# Side-chain swaps in a minibinder against a *Coprinopsis cinerea* serine protease inhibitor

The target is a serine protease inhibitor from *Coprinopsis cinerea*.

Target sequence: MTIPSGTYVITSKVNDLHVGRPLTEDRSLFPKRIVVLPQDSNNTSEIFWVVEKTEEVYILKARGSPVAPHEGKLFADLVGELEHKTWFIVSQPQHGENVYTVENTSDRKGWVVPHRAEELSQVEVKPLTATDSLPPQYPATELFVFNLILDD

Starting binder, the first template: NKLIEALAGGDLETLYELLEDMSDLEIKEIVQEAEITEEIFENAYNFIKEQLGDDFKQGYEQVKEAEDPKYRDRMKKAMLHQALLDLKELKKNQ

In silico complex, binder last:
């Protein structure tokens, strides 16, 4: 199943924490880190994602900036300097309702939150490590829950 | 563009009135559609410095070092968008 365009909150299956863009960041114009947010983070500017669907690919925006991989990590691109900003959001119902992998269209590397990620650790973008089974089994570090807040 | 004019003119009261009911994305859309001349950008930066201190100094220097006009325009808009979000948050905390 595909998800519609809209506003979402996204959590990691490994620790149930939100992923997003912290309010506390420098005011340079360099790309901004996408991180595992603290358990008590509830500010909509940190946890809300605008998800835009075009056919079967997605752009995901944190405070209006689309995210892209850079050097194996996930960033929000403020000024259009990063490439590969489109993603597949692939349903993984064998792992639960609203559970997905997020995979870059360029190379199929996906979002990863490592097992012992501390709060404010950056989300990684790495090759996924699913089993050869049918359906494939993904570690919790590669699985994300998308919860729709507002339909487009 | 009334939002950019208020920012460049240092009209804090008008800025707060305009920002009060705007979402982060609405602010970005308005900034993206604006014509940001060099004079407008310099005036806006001076006001941002007055209100928010040196937080935006590095971003300002990045803009001034950029020579490609299209890239420089994106940089100006990104900086002004972030500054407007900060001003909106400042008002909420009063």
């Amino acid at each position: 199943m595909t998800i519609p365009s809209g506003t979402y909150v996204i959590t990691s299956k490994v620790n149930d924490l939100h992923v997003g863009r912290p309010l506390t960041e420098d005011r340079s114009l360099f790309p901004k880190r996408i991180v595992v947010l603290p358990q008590d983070s509830n500010n909509t500017s940190e946890i809300f994602w605008v998800v835009e669907k075009t056919e079967e690919v997605y752009i995901l925006k944190a405070r209006g900036s689309p995210v892209a991989p850079h050097e194996g990590k996930l960033f929000a691109d403020l000024v259009g300097e990063l490439e590969h900003k489109t993603w597949f959001i692939v349903s993984q119902p064998q792992h639960g309702e609203n559970v997905y992998t997020v995979e870059n269209t360029s190379d199929r590397k996906g979002w990863v939150v490592p097992h012992r990620a501390e709060e404010l650790s950056q989300v990684e973008v790495k090759p996924l490590t699913a089993t050869d089974s049918l359906p494939p089994q993904y570690p919790a570090t590669e699985l994300f829950v998308f919860n729709l807040i507002l339909d487009d | 563009n009334k939002l950019i004019e208020a920012l460049a003119g240092g009209d804090l009261e008008t800025l707060y009135e305009l920002l009060e009911d705007m979402s982060d994305l609405e602010i970005k859309e308005i900034v993206q559609e604006a014509e940001i001349t060099e004079e407008i950008f310099e005036n806006a930066y001076n006001f941002i410095k007055e209100q928010l201190g040196d937080d935006f100094k590095q971003g300002y220097e990045q803009v001034k070092e950029a020579e490609d006009p299209k890239y420089r325009d994106r940089m100006k808009k990104a900086m002004l968008h972030q500054a407007l979000l900060d001003l909106k948050e400042l008002k909420k905390n009063q």

Every structure here is computed, and every effect comes from comparing predicted interfaces rather than from measurement.

## Gly59 to Tyr and Met75 to Tyr

The binder's Gly59, in helix 5, grazes the target's loop residues Arg27, Ser28 and Leu29. Met75, in helix 6, rests against target Leu29 and Val79. Were the binder to take on Tyr at both positions, the predicted result would be a loss of binding.

Both rings pack against those same neighbours and binder Asp24 and Gln82 gain contacts, but Gln62 leaves target Phe30 and Tyr71 leaves target Val79. The added bulk may nudge nearby side chains out of place.

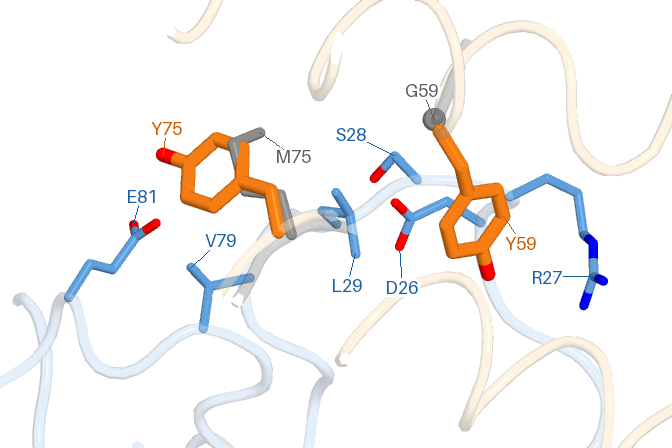
Gly59 to Tyr and Met75 to Tyr near target Arg27, Ser28, Leu29 and Val79, with old side chains gray, new ones orange and target residues blue. Only one of the repeated predictions is pictured each time, with dashes for its possible hydrogen bonds; the discussion ignores those that don't recur across predictions.

## Phe56 to Tyr and Gln62 to Phe

In helix 5, Phe56 lies against the target's Arg27, while Gln62 hydrogen-bonds to the backbone of target Leu29 and touches both Leu29 and Phe30. What Tyr56 and Phe62 do to predicted binding is weaken it greatly.

The mutant has no reliable placement on the target. Phe cannot make Gln's hydrogen bond, a plausible cause, though either swap could be responsible.

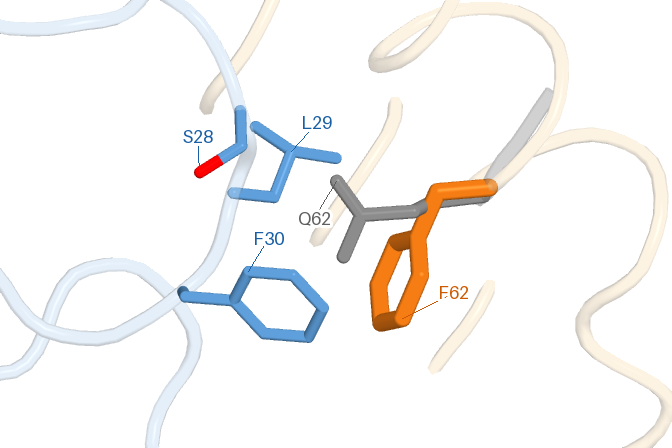
Gln62 to Phe, overlaid on the template's pose beside target Ser28, Leu29 and Phe30.

## Tyr71 to Trp

Tyr71, in helix 6, touches the target's Val79 and hydrogen-bonds to its Glu81. Computed affinity following the swap to Trp turns out far lower.

No convincing complex emerges. This lone swap shows that an aromatic ring is not enough here; Trp is probably the wrong size or shape for this loop.

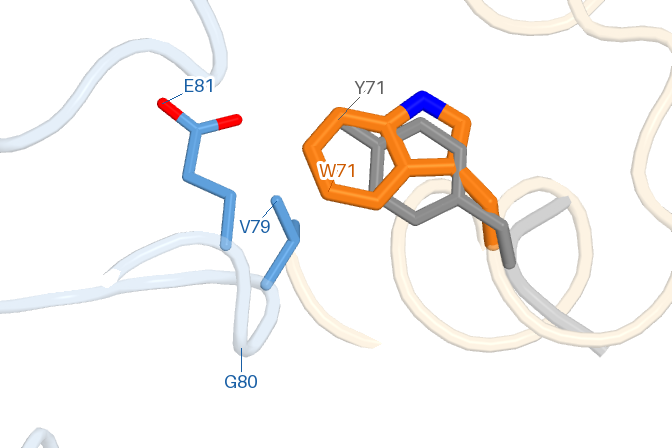
Tyr71 to Trp, overlaid on the template's pose beside target Val79, Gly80 and Glu81.

## Gln62 to Tyr and Ala78 to Trp

Gln62 bonds to the target's Leu29 backbone, and Ala78, in helix 6, just reaches target Leu29, Leu78 and Val79. The prediction flags Tyr62 with Trp78 as probably much looser than the template.

The binder's position becomes uncertain. Trp may overfill the space around Ala78, and Tyr may be unable to reproduce the backbone bond.

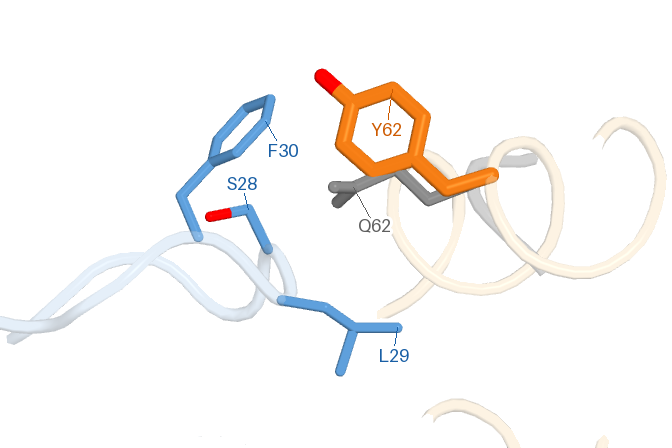
Gln62 to Tyr, superimposed on the template's pose near target Ser28, Leu29 and Phe30.

## Phe56 to Arg and Tyr71 to Phe

Phe56 meets the target's Arg27, and Tyr71 its Val79 and Glu81. Were the binder to take on Arg56 and Phe71, the expected result would be a large loss of binding.

There is no trustworthy pose to inspect. Arg56 might repel target Arg27, and Phe71 lacks the hydroxyl that bonds to Glu81.

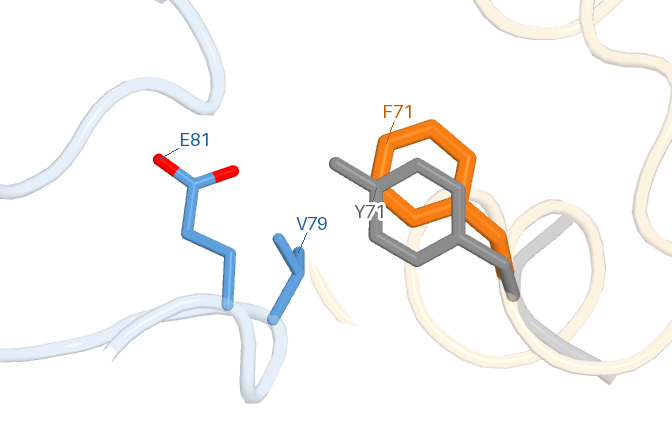
Tyr71 to Phe, overlaid on the template's pose beside target Val79 and Glu81.

## Lys28 to Gln

Lys28, in helix 3, sits against the target's Gly64 and hydrogen-bonds to its backbone. What Gln does to modelled binding is strengthen it, and this mutant becomes the template.

Gln28 keeps both interactions, and binder Asp55 now touches target Arg27. A neutral donor may suit a patch that already carries the positive charges of target Lys61 and Arg63.

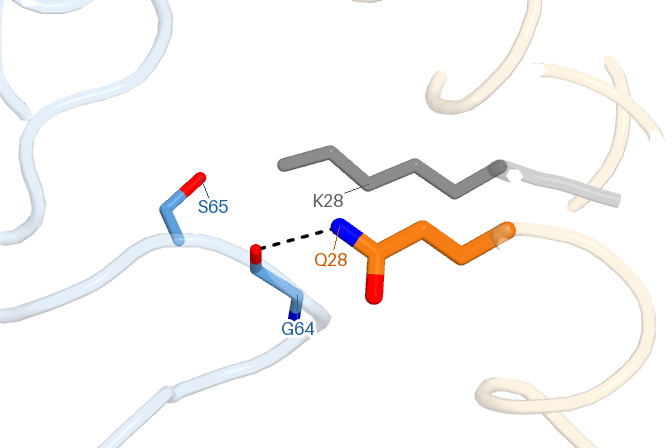
Lys28 to Gln beside target Gly64 and Ser65.

## Leu25 to Asp and Gln28 to Lys

Leu25, in helix 3, has no stable partner on the target, while Gln28 holds the target's Gly64. Predicted affinity with Asp25 and the return to Lys28 turns out far lower.

Neither residue keeps a lasting contact, although binder Asp86 gains packing against target Arg27. Losing the Gly64 bond probably matters, but Lys makes that bond in the starting binder, so the combination may be at fault.

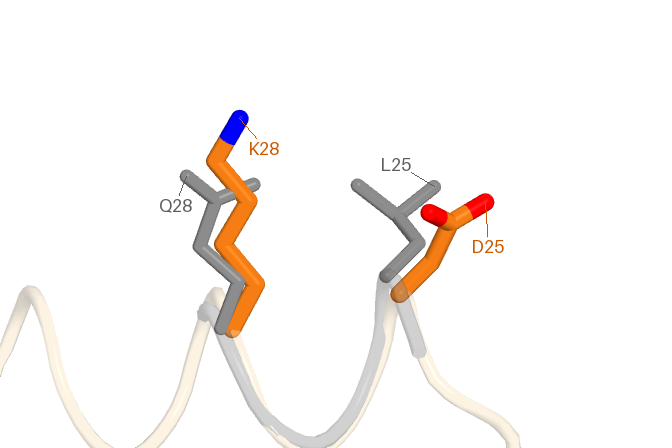
Leu25 to Asp and Gln28 to Lys, with the template overlaid on the mutant's pose.

## Phe56 to Gln

Phe56 leans on the target's Arg27. The prediction flags Gln here as probably far looser than the template.

Gln56 finds no consistent partner, and the binder shifts on the target. A flat phenyl ring against the arginine likely helps fix the binder's orientation.

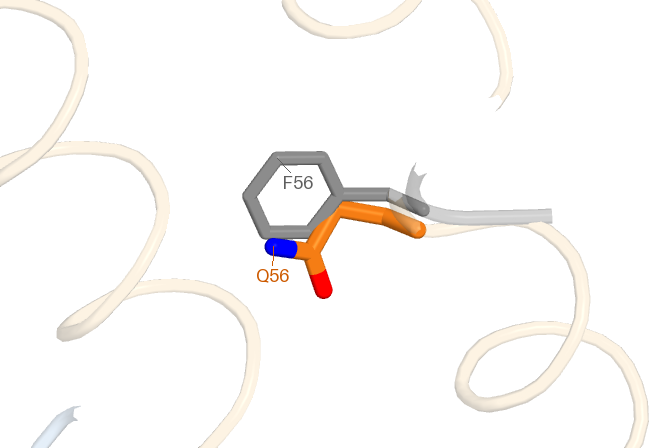
Phe56 to Gln, with the template overlaid on the mutant's pose.

## Gly59 to Ile and Tyr71 to Arg

Gly59 skims the target's Arg27, Ser28 and Leu29, and in this template Tyr71 touches target Val79. Were the binder to take on Ile59 and Arg71, predicted binding would fall sharply.

Ile59 presses against that loop, and salt bridges form from Arg71 to target Glu81 and from Asp55 to target Arg27. However, Gln58 loses target Ser28, and Gln62 loses its bond and packing with target Leu29. Branched Ile may wedge the loop away, at a cost the salt bridges cannot repay.

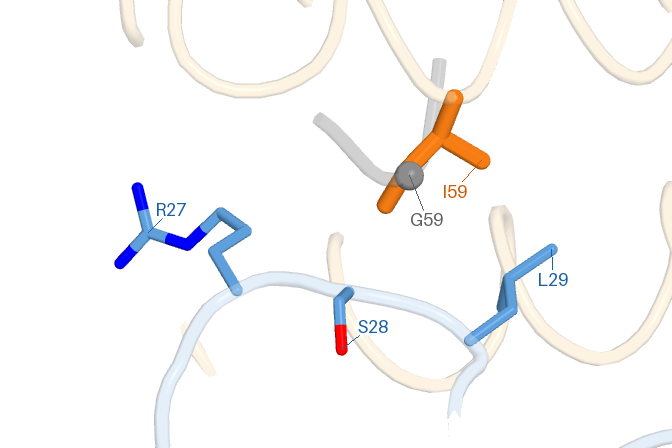
Gly59 to Ile beside target Arg27, Ser28 and Leu29.

## Met75 to Phe and His81 to Asp

In helix 6, Met75 contacts the target's Leu29 and Val79, and His81 its Arg63. What Phe75 and Asp81 do to computed binding is weaken it severely.

Phe75 retains Met's partners, but Asp81 hardly reaches Arg63 despite their opposite charges. Binder Tyr71 and Arg74 both lose hold of target Val79, perhaps because the rigid ring fits less well than flexible Met.

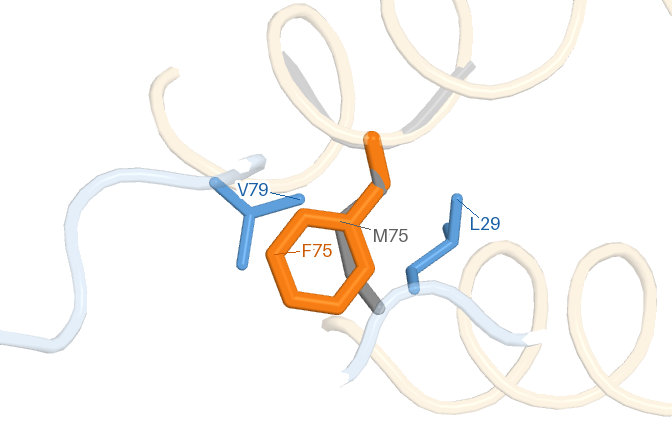
Met75 to Phe beside target Leu29 and Val79.

## Gln82 to Tyr and Asp86 to Trp

Both helix 6 residues engage the target's Arg27, Gln82 through packing and Asp86 through a salt bridge. Modelled affinity following the swaps to Tyr82 and Trp86 turns out much lower.

No dependable binding arrangement is found. Removing the arginine's charge partner and crowding it with large rings could each contribute.

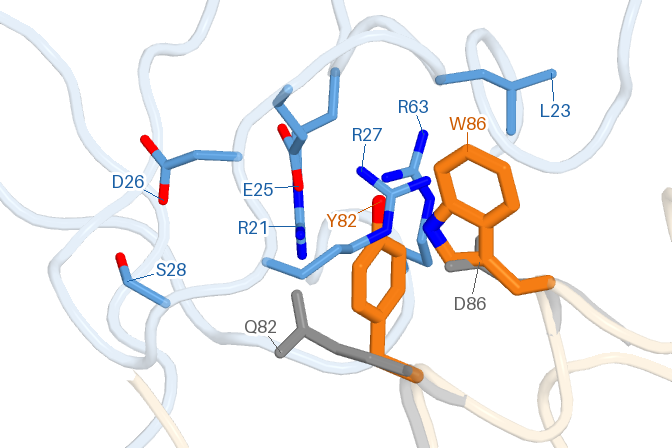
Gln82 to Tyr and Asp86 to Trp, overlaid on the template's pose near target Arg21, Leu23, Arg27 and Arg63.

## Leu25 to Asp and Gly59 to Ala

Leu25 lacks a regular target contact, and Gly59 only brushes the target's Arg27, Ser28 and Leu29. The prediction flags Asp25 with Ala59 as probably tighter than the template, so both join Gln28 in a new template.

Asp25 touches target Val50 and forms a salt bridge with Lys61, though it lies near the like-charged Glu52. Ala59 nestles against target Ser28 and Leu29. Elsewhere, Asp24 gains target Arg63, Ala78 gains target Leu78 and Gln82 bonds to the target's Ser28 backbone, while Asp55 releases target Arg27.

The methyl group may fill a small gap while the salt bridge steadies helix 3, but neither swap is tested alone. Asp25 fares poorly alongside Lys28 and Gly59, so any benefit appears to depend on context.

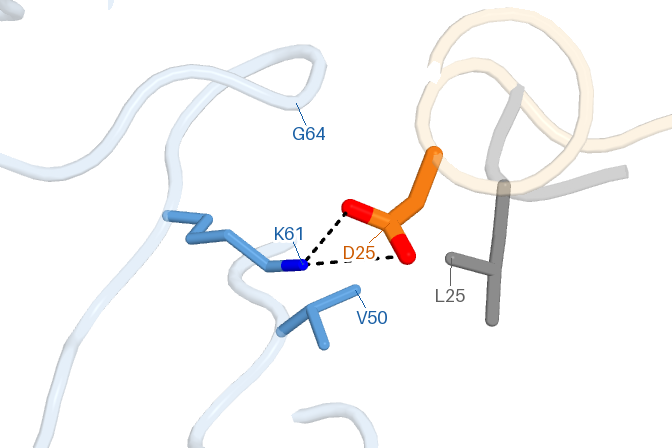
Leu25 to Asp beside target Val50, Lys61 and Gly64.

## Gln28 to Leu and Gln58 to Tyr

Gln28 bonds to the target's Gly64 backbone, and Gln58, in helix 5, touches target Ser28. Were the binder to take on Leu28 and Tyr58, the predicted result would be a steep loss of binding.

Leu28 still meets Gly64 but cannot hydrogen-bond to it, and Tyr58 moves to target Phe30. Asp24 parts from target Arg63, and Asp25 from target Val50 and Glu52, suggesting that the bond helps position helix 3.

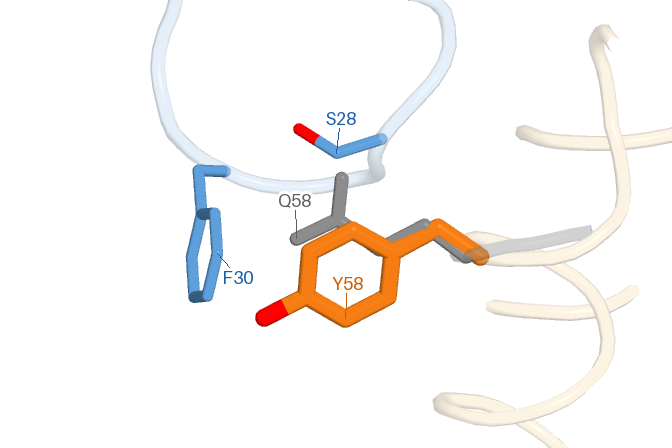
Gln58 to Tyr beside target Ser28 and Phe30.

## Arg74 to Glu and Glu89 to Asp

In helix 6, Arg74 hydrogen-bonds to the target's Val79 backbone, while Glu89 touches target Leu23 and bonds to Asn43. Expected affinity with Glu74 and Asp89 turns out lower.

Glu74 only grazes Val79, and Asp89 scarcely reaches Asn43. The likely reasons are that Glu cannot donate a bond to a backbone carbonyl and that Asp is a carbon too short.

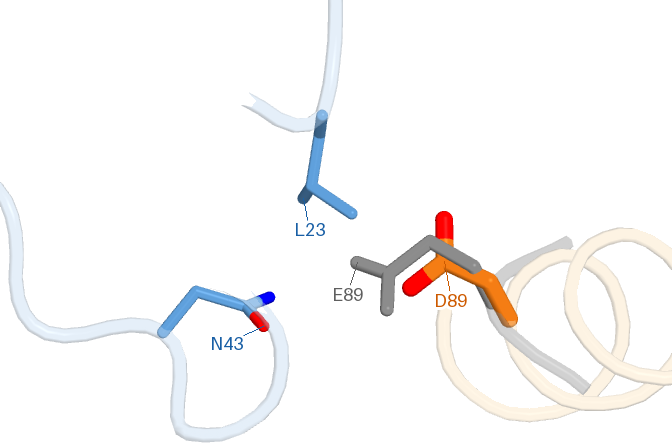
Glu89 to Asp beside target Leu23 and Asn43.

## Ala59 to Thr and Arg74 to His

Ala59 fits against the target's Ser28 and Leu29, and Arg74 reaches its Val79 backbone. What Thr59 and His74 do to predicted binding is weaken it drastically.

The mutant cannot be placed with confidence. Thr, branched like Ile, may crowd the loop, and His may lack Arg's reach.

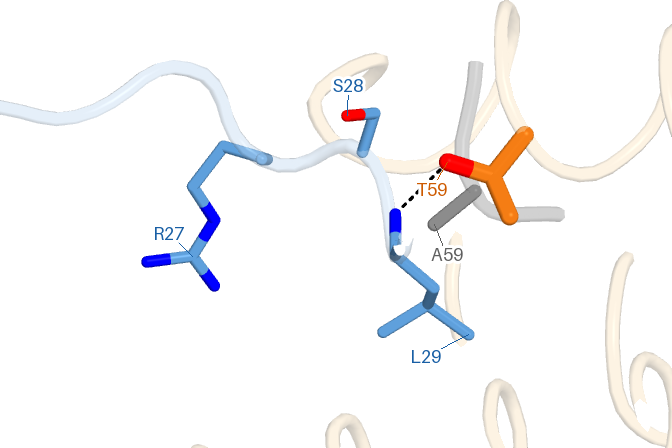
Ala59 to Thr beside target Arg27, Ser28 and Leu29.

## Gln62 to Tyr and Gln82 to Asn

Gln62 bonds to the target's backbone at Leu29; Gln82 does so at Ser28 and also touches target Leu78. The prediction flags Tyr62 with Asn82 as probably far looser than the template.

No credible pose results. Both backbone bonds may be lost, since Tyr replaces one amide and Asn shortens the reach of the other.

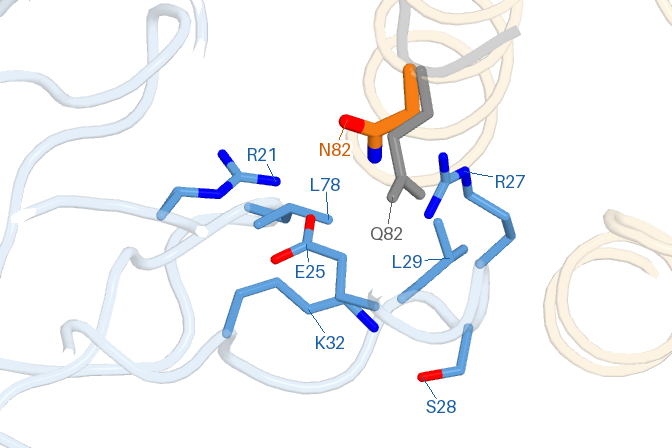
Gln82 to Asn, overlaid on the template's pose near target Arg27, Ser28, Leu29 and Leu78.

## Gln62 to Val and Met75 to Val

Gln62 contacts the target's Leu29 and Phe30, and Met75 its Leu29 and Val79. Were the binder to take on Val at both, the computed result would be a major loss of binding.

The complex is too uncertain to read. Val is short, cannot hydrogen-bond through its side chain and suits helices less well, any of which could contribute.

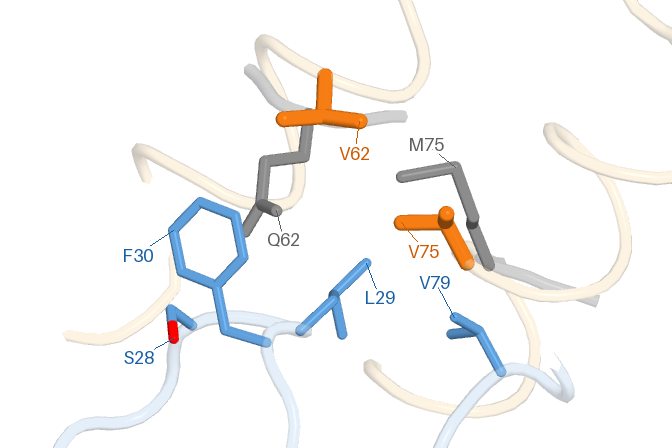
Gln62 to Val and Met75 to Val, overlaid on the template's pose near target Ser28, Leu29, Phe30 and Val79.

## What this target wants from a binder

The best design carries Leu25 to Asp, Lys28 to Gln and Gly59 to Ala, and is predicted to bind far better than the starting binder.

Final sequence: NKLIEALAGGDLETLYELLEDMSDDEIQEIVQEAEITEEIFENAYNFIKEQLGDDFKQAYEQVKEAEDPKYRDRMKKAMLHQALLDLKELKKNQ

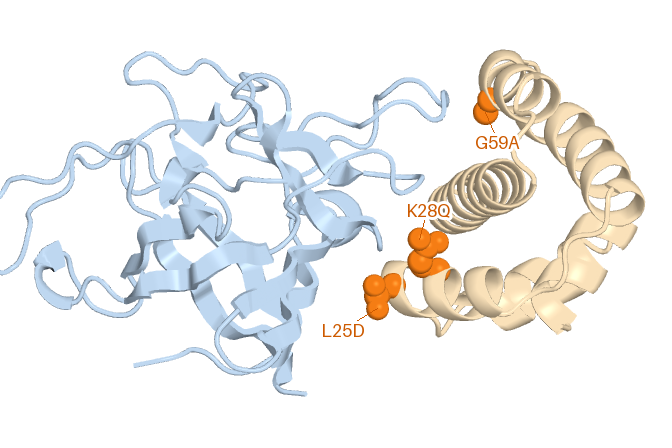
The final complex, with the target pale blue, the binder pale orange, and the changed side chains Asp25, Gln28 and Ala59 as orange spheres.

The predictions favor long polar side chains that hydrogen-bond to the backbone of the target's loops: binder Gln28 with target Gly64, Gln62 with Leu29, Arg74 with Val79 and Gln82 with Ser28. Around the target's hydrophobic Leu29, Leu78 and Val79, they favor a small Ala at binder positions 59 and 78, flexible Met at 75 and Tyr at 71.

They also favor meeting the target's Arg27 with both the ring of Phe56 and the charge of Asp86. Other acidic binder residues complete the modelled interface: Asp24 at target Ser45 and Arg63, Glu89 at target Leu23 and Asn43, and, in the company of Gln28 and Ala59, Asp25 at target Lys61.

The clearest things to avoid, each seen in a single swap, are Gln at 56, Trp at 71 and Lys in place of Gln at 28. Less certainly, because the swaps come in pairs, the predictions disfavor residues larger than Ala at 59, aromatic rings at 62, 75, 78, 82 or 86, and shortening the side chains that make hydrogen bonds.